# Fitting a nanobody to a surface that is part charged, part greasy

A surface where charged side chains lie beside aromatic and aliphatic ones makes competing demands. A binder gains by shielding the greasy patches from water, but pays for each polar group it buries without a partner. That was the problem posed by this site on an ArnR1-like winged helix-turn-helix domain-containing protein from Nitrososphaeria.

Target sequence: MDDFNFANKDVQYLADRLLNKLYIESKGDEWISIPIVPLYNKILEQTTEPPDDLLKKHVLQCLAGEGFIEIDHALEEIHITYEGKRYLNKVPSLS

Starting nanobody: EVQLVESGGGLVQAGGSLRLSCAASGFTVSDEYSYWYRQAPGKEREWVAAIYFRDITDYADSVKGRFTISRDNSKNTVYLQMNSLKPEDTAVYYCNVLEFTGLFDFDDYWGQGTQVTVSS

Modelled complex:
């Protein structure tokens, strides 16, 4: 079995949803930071089996590593970057 | 060589139903992001429906409640069930699949389209 591919798909989808929600909440403004916990709560509202905290943290690290978000660790907030918006433009609607 | 082949289009009267198929070869569609788009003459291509990881789905407002996207992994095929068809649904329907080759990296595949014509 290809465990790497399953891990990537879990991370991929949650990351795309978080990034898209961040874009919506910030109205695409790179200078508007959004608190992480409420953002996750909004995308997971109807989830019957929410991801654990380790996966949530890993998703943030992956998005930041790609340069799609910047993390303010002191405030526990994130904002979208130009590169994050460019990536979202390539992935059709996640609304 | 990757191929997406749409089928199932045709002429149908308003209120009727059609089921479109998008058969994939050269890669596996399970858990990939798959989409249906449509383009009417003289209009821009518009998004219709999406199916994502673990078969989570989403729809354009204009088709919600009438169209259902689905996937059969054993046949490597994505479907669009179209019910309560209206003349404004007349368009060429395109299948689009993003094959993720790594985190945040994908190849973008398109079919050649299938014509749907809804007569009043």
């Amino acid at each position: 079995m290809d465990d790497f591919n399953f891990a990537n798909k879990d991370v991929q989808y949650l990351a795309d949803r978080l990034l898209n929600k961040l874009y919506i909440e910030s109205k695409g403004d790179e200078w508007i930071s959004i608190p992480i916990v409420p953002l996750y709560n909004k995308i997971l509202e109807q989830t019957t089996e929410p991801p654990d905290d380790l996966l949530k943290k890993h998703v943030l690290q992956c998005l930041a590593g790609e340069g799609f978000i910047e993390i303010d660790h002191a405030l526990e907030e994130i904002h979208i970057t130009y590169e994050g918006k460019r990536y979202l433009n390539k992935v059709p609607s996640l609304s | 060589e990757v191929q997406l082949v749409e089928s199932g289009g045709g002429l149908v009267q308003a209120g009727g139903s059609l089921r479109l198929s998008c058969a994939a070869s050269g890669f596996t569609v399970s858990d990939e992001y798959s989409y249906w788009y449509r383009q009417a003459p003289g209009k821009e291509r518009e998004w219709v429906a999406a199916i994502y990881f673990r078969d989570i789905t989403d729809y354009a407002d204009s088709v919600k409640g009438r169209f259902t996207i689905s996937r059969d992994n054993s046949k490597n095929t994505v479907y669009l069930q179209m019910n309560s068809l209206k003349p404004e649904d007349t368009a060429v329907y395109y299948c689009n699949v993003l094959e993720f080759t790594g985190l945040f990296d994908f190849d973008d595949y398109w079919g050649q389209g299938t014509q749907v014509t809804v007569s009043s």

Every structure here was computed, and each verdict on binding came from scoring a modelled interface, with nothing measured. Numbering is sequential along each chain, without antibody conventions. A script chose the swaps, all in the nanobody, and each trial was compared with the baseline, the best design up to that point.

## Trial 1: Y33N+F104Y

Y33N+F104Y was predicted to be strongly deleterious. In CDR1, Tyr33 had packed against the target's Tyr13, Asp16 and Val91, hydrogen bonding to Asp16. In CDR3, Phe104 had nestled among target residues Gln12, Ala15, Cys62, Leu63, Glu66, Phe68 and Tyr87. The variant could not be placed reliably; losing one ring or crowding the other's pocket with a hydroxyl could be responsible.

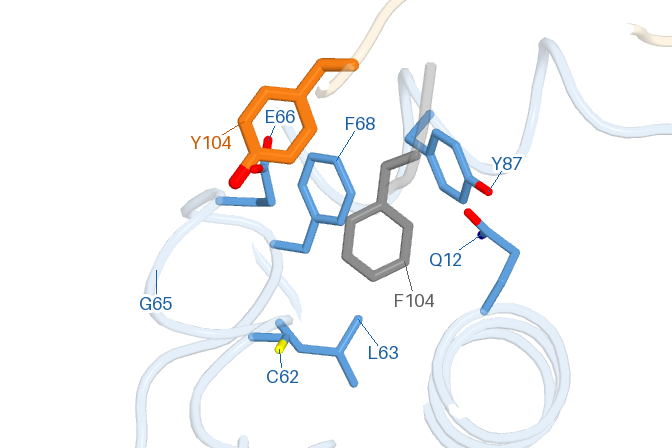
F104Y laid onto the baseline pose near Cys62, Leu63 and Phe68, with the old side chain gray, the new one orange and target residues blue. Each close-up shows one of several predicted models, with close polar atoms joined by dashes; the text follows the consensus of the predictions, so the two can differ.

## Trial 2: E32S+F104P

With E32S+F104P, the nanobody was expected to be a much weaker binder, and its position became uncertain. Serine could not reproduce the salt bridge from CDR1's Glu32 to the target's Lys9. Proline lacks both the reach of Phe104 and a backbone NH, which may have mattered because that residue's backbone had hydrogen bonded to target Gln12.

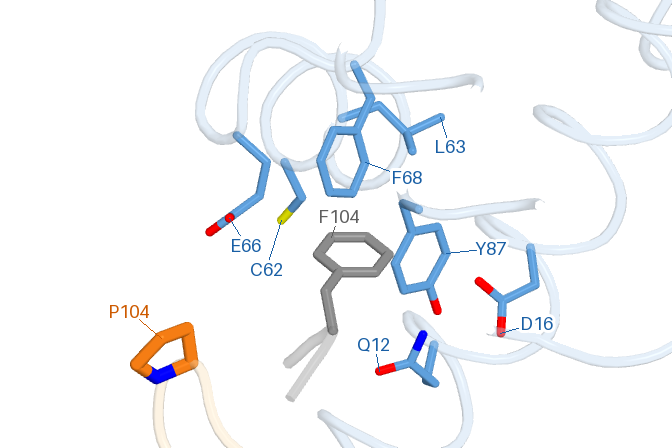
F104P laid onto the baseline pose, with the target's Gln12, Leu63 and Tyr87.

## Trial 3: R54G+F100W

R54G+F100W was predicted to be neutral, so it was not kept. Removing Arg54 from CDR2 erased a salt bridge with the target's Asp10. In CDR3, tryptophan lay against target Gln12 as phenylalanine had, and Leu98 gained contact with target Pro92. Either the salt bridge contributed little or the other changes offset its loss.

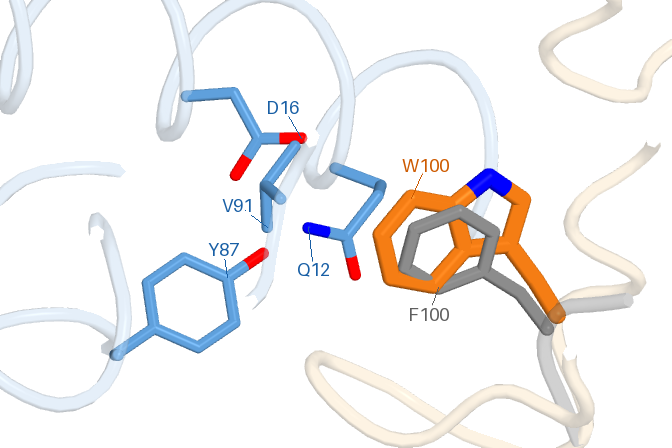
F100W beside the target's Gln12 and Asp16.

## Trial 4: F53K+D58H

A far weaker binder was expected from the CDR2 pair F53K+D58H. Phe53 had rested on the target's Lys9, Asp10 and Tyr13, while Asp58 had hydrogen bonded to target Ser95. No dependable binding geometry emerged. Lysine gave up a flat packing face and may have put positive charge too near Lys9, though the second swap could also have hurt.

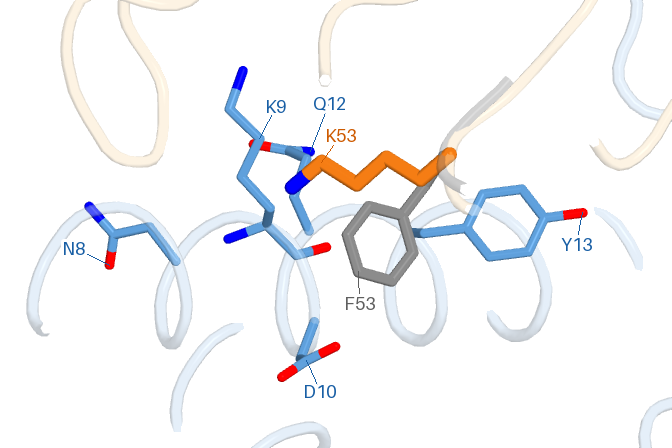
F53K laid onto the baseline pose near the target's Lys9, Asp10 and Tyr13.

## Trial 5: F53I+F100K

F53I+F100K was also predicted to be highly deleterious. It removed the nanobody's rings from the target's Lys9–Asp10–Tyr13 patch and from Gln12, leaving no convincing complex. Isoleucine preserved greasiness at position 53, so flat shape might matter there, but the new charge at 100 was an equally plausible cause.

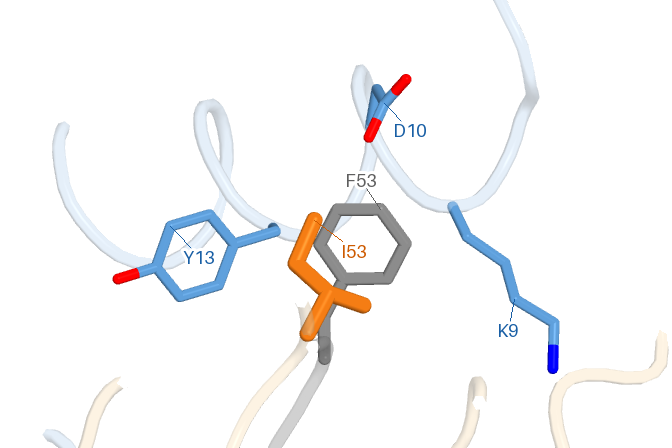
F53I with the target's Lys9, Asp10 and Tyr13.

## Trial 6: Y33I+F104L

The Y33I+F104L variant was expected to be a much weaker binder. Both replacements were hydrophobic, yet the model could not settle on a pose. Smaller, branched side chains probably covered the target's Tyr13 and filled the pocket around its Leu63 and Phe68 less well than the rings, although the two effects could not be separated.

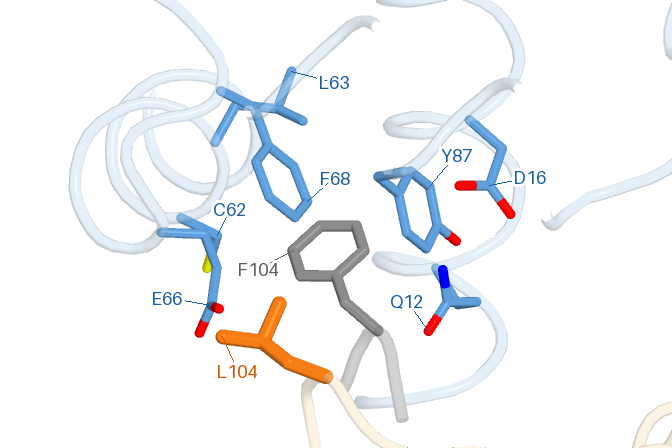
F104L laid onto the baseline pose among the target's Cys62, Leu63, Phe68 and Tyr87.

## Trial 7: G102R

G102R was predicted to be beneficial and entered the baseline. In CDR3, Gly102 had only grazed the target's Gln12; arginine brushed Gln12 and Phe4, while the nanobody's Leu98 lost its packing on target Val91. These contacts did not explain the gain. Replacing flexible glycine may have steadied the loop.

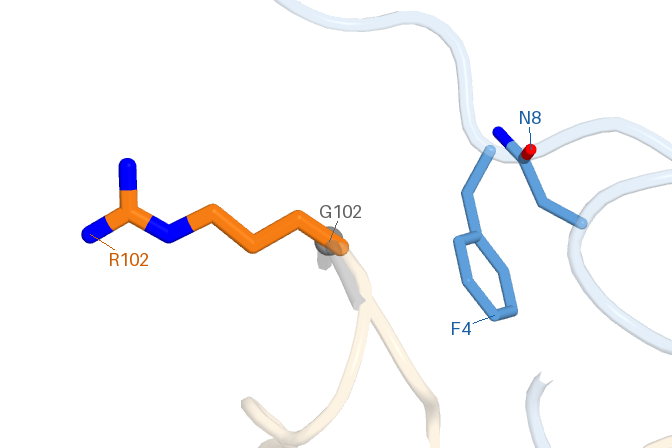
G102R near the target's Phe4 and Asn8.

## Trial 8: Y35N

The prediction for Y35N was neutral, leaving the baseline unchanged. Asparagine at this CDR1 position packed on the target's Pro92 as tyrosine had, and the nanobody's Asp31 picked up target Phe6. A large ring appeared unnecessary for this contact.

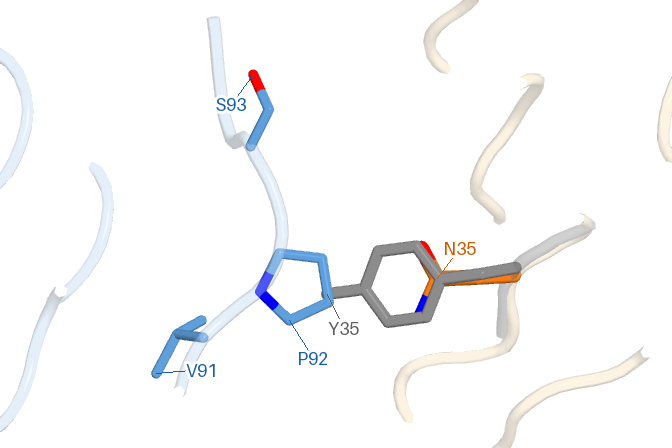
Y35N beside the target's Val91, Pro92 and Ser93.

## Trial 9: S30Y+L103I

S30Y+L103I was expected to give a weaker binder. Ser30 in CDR1 had skimmed the target's Lys9, and tyrosine found no lasting partner. In CDR3, Leu103 had packed against target Phe4, Val11, Gln12 and Cys62, whereas isoleucine retained only Val11 and Cys62. Branching closer to the backbone may have spoiled the fit.

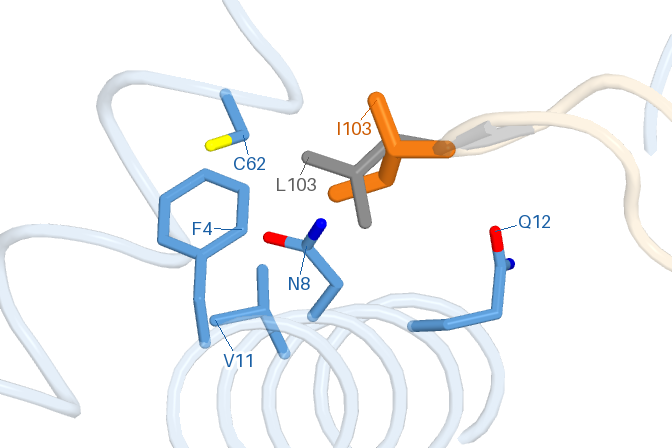
L103I among the target's Phe4, Val11, Gln12 and Cys62.

## Trial 10: Y35F+F53K

Y35F+F53K was predicted to be severely deleterious, with no trustworthy pose. The nanobody's Tyr35 had lain on target Pro92, and its Phe53 on target Phe6, Lys9, Asp10 and Tyr13. Since position 35 had tolerated asparagine, and Lys53 had already appeared in a poorly placed variant, lysine was the likelier cause.

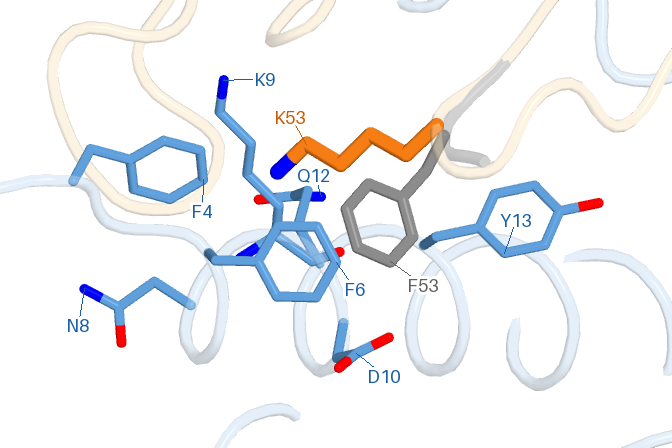
F53K laid onto the baseline pose near the target's Phe6, Lys9, Asp10 and Tyr13.

## Trial 11: F100Y+T101Q

The CDR3 swaps F100Y+T101Q were predicted to be neutral and were not retained. Tyrosine kept phenylalanine's contact with the target's Gln12 while trading Phe4 for Lys9. Thr101 had scarcely reached target Phe4, and glutamine made no consistent contact. Position 100 seemed open to different aromatic rings.

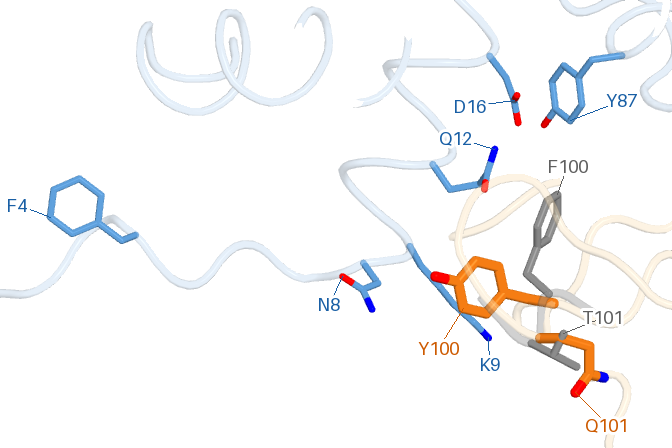
F100Y+T101Q with the target's Phe4, Lys9 and Gln12.

## Trial 12: F53H+N96L

F53H+N96L was expected to yield a stronger binder and became the baseline. Histidine lost the target's Phe6 but kept Lys9, Asp10 and Tyr13, adding a hydrogen bond to Asp10. In CDR3, leucine packed on target Pro92, which asparagine had only brushed. The nanobody's Tyr33 gained a hydrogen bond to the target's Gln12 backbone, while framework Tyr37 left Pro92. A polar ring beside an acid and a greasy chain against proline both made sense, but neither was tested alone.

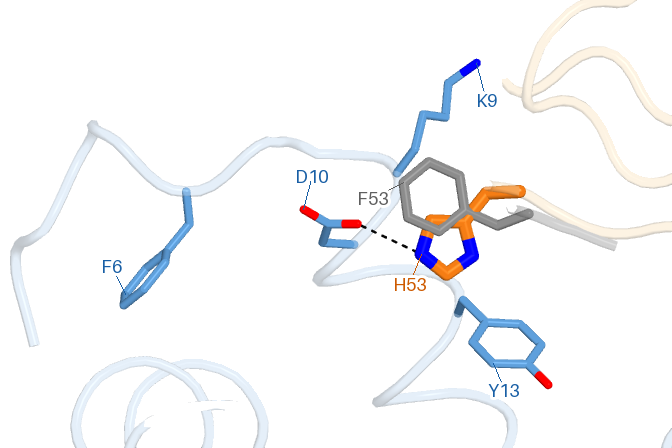
F53H against the target's Lys9, Asp10 and Tyr13.

## Trial 13: Y33G+F106Y

Y33G+F106Y was predicted to be strongly deleterious, and the docking became unreliable. Glycine removed the side chain that had packed on the target's Tyr13, Asp16 and Val91. Tyrosine added a hydroxyl to CDR3's Phe106, which had lain on target Lys90 and Val91. Losing a whole ring seemed the larger disturbance, though that was not isolated.

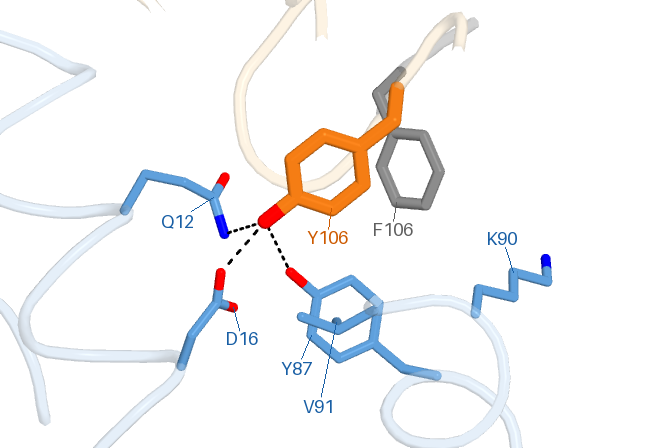
F106Y near the target's Tyr87, Lys90 and Val91.

## Trial 14: E32G+Y33F

No real change in binding was predicted for E32G+Y33F, so the baseline stood. Glycine abandoned the salt bridge to target Lys9. Phe33 packed on target Gln12 and Tyr13, without tyrosine's hydrogen bonds to Gln12 and Asp16. The nanobody's Ser30 and Tyr37 gained hydrogen bonds to target Lys9 and Ser93, respectively. The ring at 33 apparently mattered more than its hydroxyl, and tolerating the loss of Glu32 pointed toward proline as the trouble in trial 2.

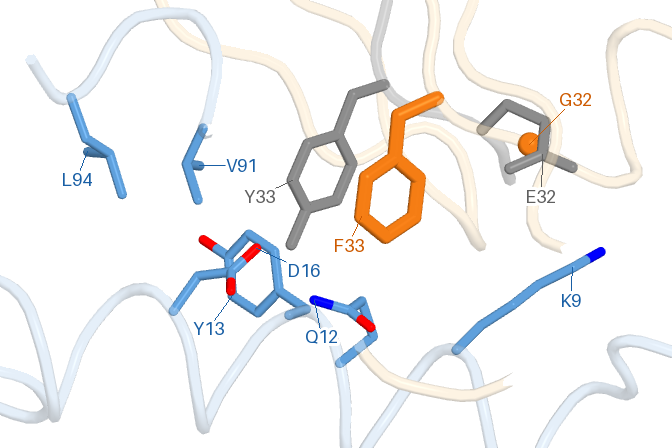
E32G+Y33F with the target's Lys9, Gln12, Tyr13 and Asp16.

## Trial 15: Y52T+F100Y

Y52T+F100Y was expected to make a far weaker binder. In CDR2, threonine kept contact with the target's Tyr13 but lost Tyr52's packing on Leu94 and hydrogen bond to the Ser93 backbone. Tyr100 still touched target Gln12, adding Phe4 and a hydrogen bond to Asp16, but the nanobody shifted and its Tyr33 lost Asp16. Because F100Y had been tolerated earlier, shortening residue 52 was the likelier cause.

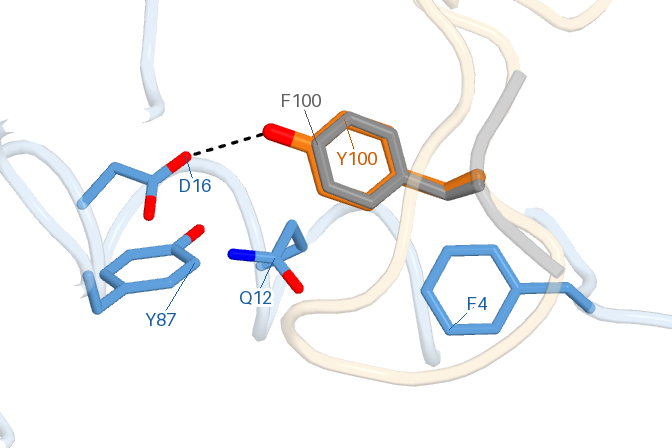
F100Y near the target's Phe4, Gln12 and Asp16.

## Trial 16: S30R

S30R was predicted to be neutral and was left behind. Like serine, arginine only skimmed the target's Lys9, suggesting that this edge of CDR1 offered a longer side chain little to grip.

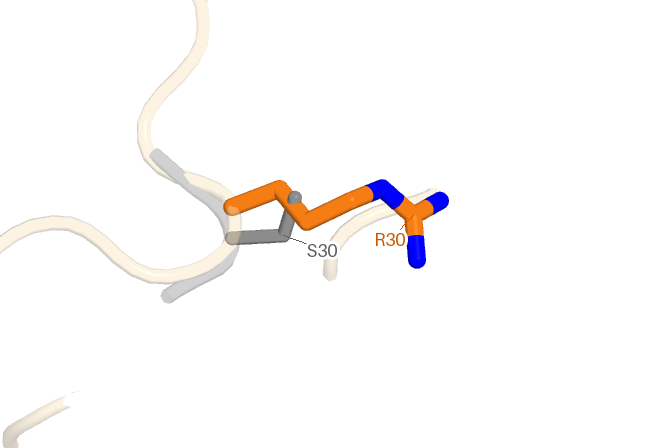
S30R, with no target residue close enough to be drawn.

## Trial 17: D31E+Y33F

A stronger binder was expected from D31E+Y33F, and both CDR1 swaps joined the baseline. Asp31 had packed on the target's Lys9; the longer glutamate reached Phe6 and hydrogen bonded to Lys9 through its own backbone. Phe33 gave up tyrosine's hydrogen bonds and lay against target Lys9, Gln12 and Tyr13. The nanobody's Arg54 and Phe100 gained packing on target Phe6 and Lys9, respectively. Unlike trial 14, this variant retained Glu32, so the gain could not be assigned to Glu31 alone.

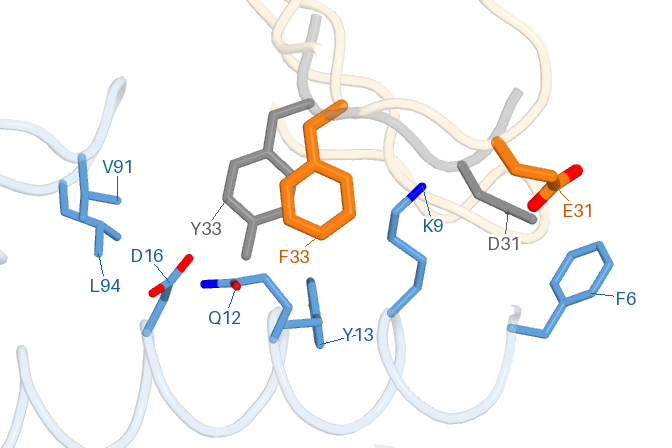
D31E+Y33F with the target's Phe6, Lys9, Gln12 and Tyr13.

## Trial 18: L103P+F106P

The double proline swap L103P+F106P was predicted to be highly deleterious. Leu103 had packed on the target's Phe4, Asn8, Val11, Gln12 and Cys62, and Phe106 on its Tyr87 and Lys90. The prolines made only glancing contacts and may have distorted CDR3. A new salt bridge from the nanobody's Asp105 to target Lys90 did not compensate.

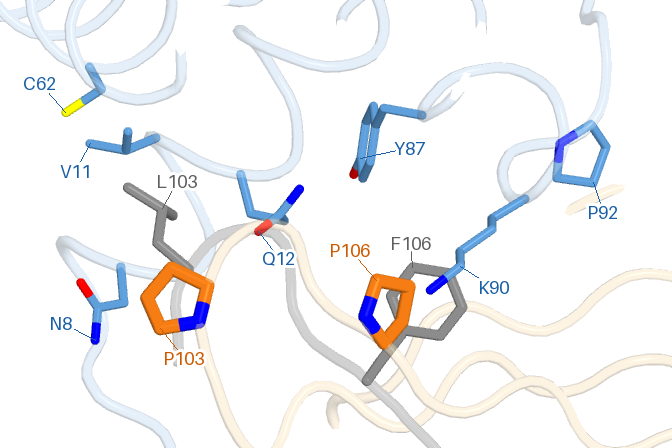
L103P+F106P near the target's Asn8, Gln12, Tyr87 and Lys90.

## Trial 19: I56S+L103F

I56S+L103F was expected to be a weaker binder and was set aside. In CDR2, serine only grazed the target's Tyr13, where isoleucine had packed. Phe103 kept most of leucine's partners but lost target Gln12, as isoleucine had, and proline had left only a faint touch there. That pattern suggested leucine's shape suited the spot, though the smaller residue 56 could also explain the decline.

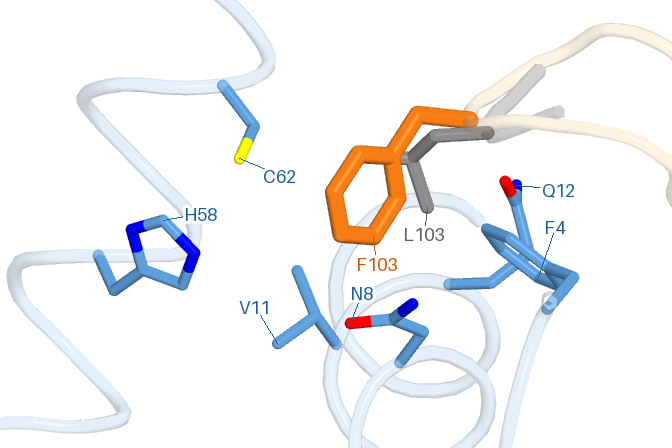
L103F among the target's Phe4, Asn8, Val11, Gln12 and Cys62.

## The final design

The best design came from trial 17 and carried D31E+Y33F+F53H+N96L+G102R. It was expected to be a much stronger binder than the start, and its interface was modelled with confidence.

Final nanobody: EVQLVESGGGLVQAGGSLRLSCAASGFTVSEEFSYWYRQAPGKEREWVAAIYHRDITDYADSVKGRFTISRDNSKNTVYLQMNSLKPEDTAVYYCLVLEFTRLFDFDDYWGQGTQVTVSS

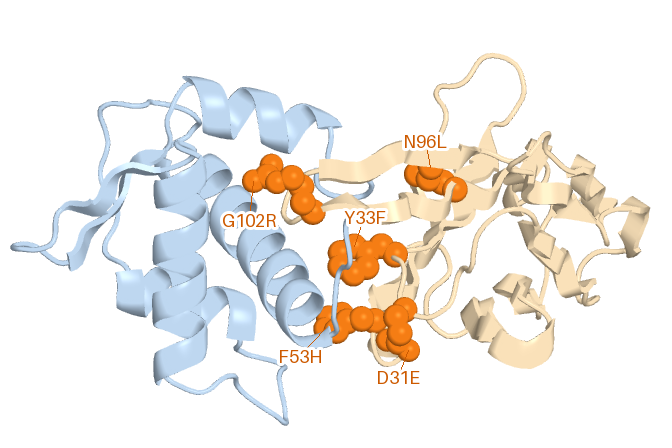
The final complex, with the target pale blue, the nanobody pale orange and side chains that differ from the start as orange spheres.

## What this target wants

The predictions favored a hydrophobic CDR3: Phe104 in the pocket lined by the target's Cys62, Leu63, Phe68 and Tyr87, Leu103 against its Val11 and Gln12, and Phe106 over its Tyr87 and Lys90. Around target Tyr13, they favored rings at nanobody positions 33, 52 and 53, supported by Ile56. Phenylalanine sufficed at 33, tyrosine at 52 reached target Ser93, and histidine at 53 combined a flat face with a hydrogen bond to target Asp10.

The favored design also had Leu96 on target Pro92, Glu31 near target Phe6, and Arg102, whose predicted benefit was isolated but unexplained. Nanobody positions 30 and 35 appeared permissive, 100 accepted other aromatics, and the salt bridges from 32 and 54 seemed dispensable.

The models argued against lysine at 53, prolines in the contacting part of CDR3, non-aromatic residues at 33 or 52, and replacing Leu103 or Phe104. All of those warnings came from paired swaps, so they remained inferences about predicted binding.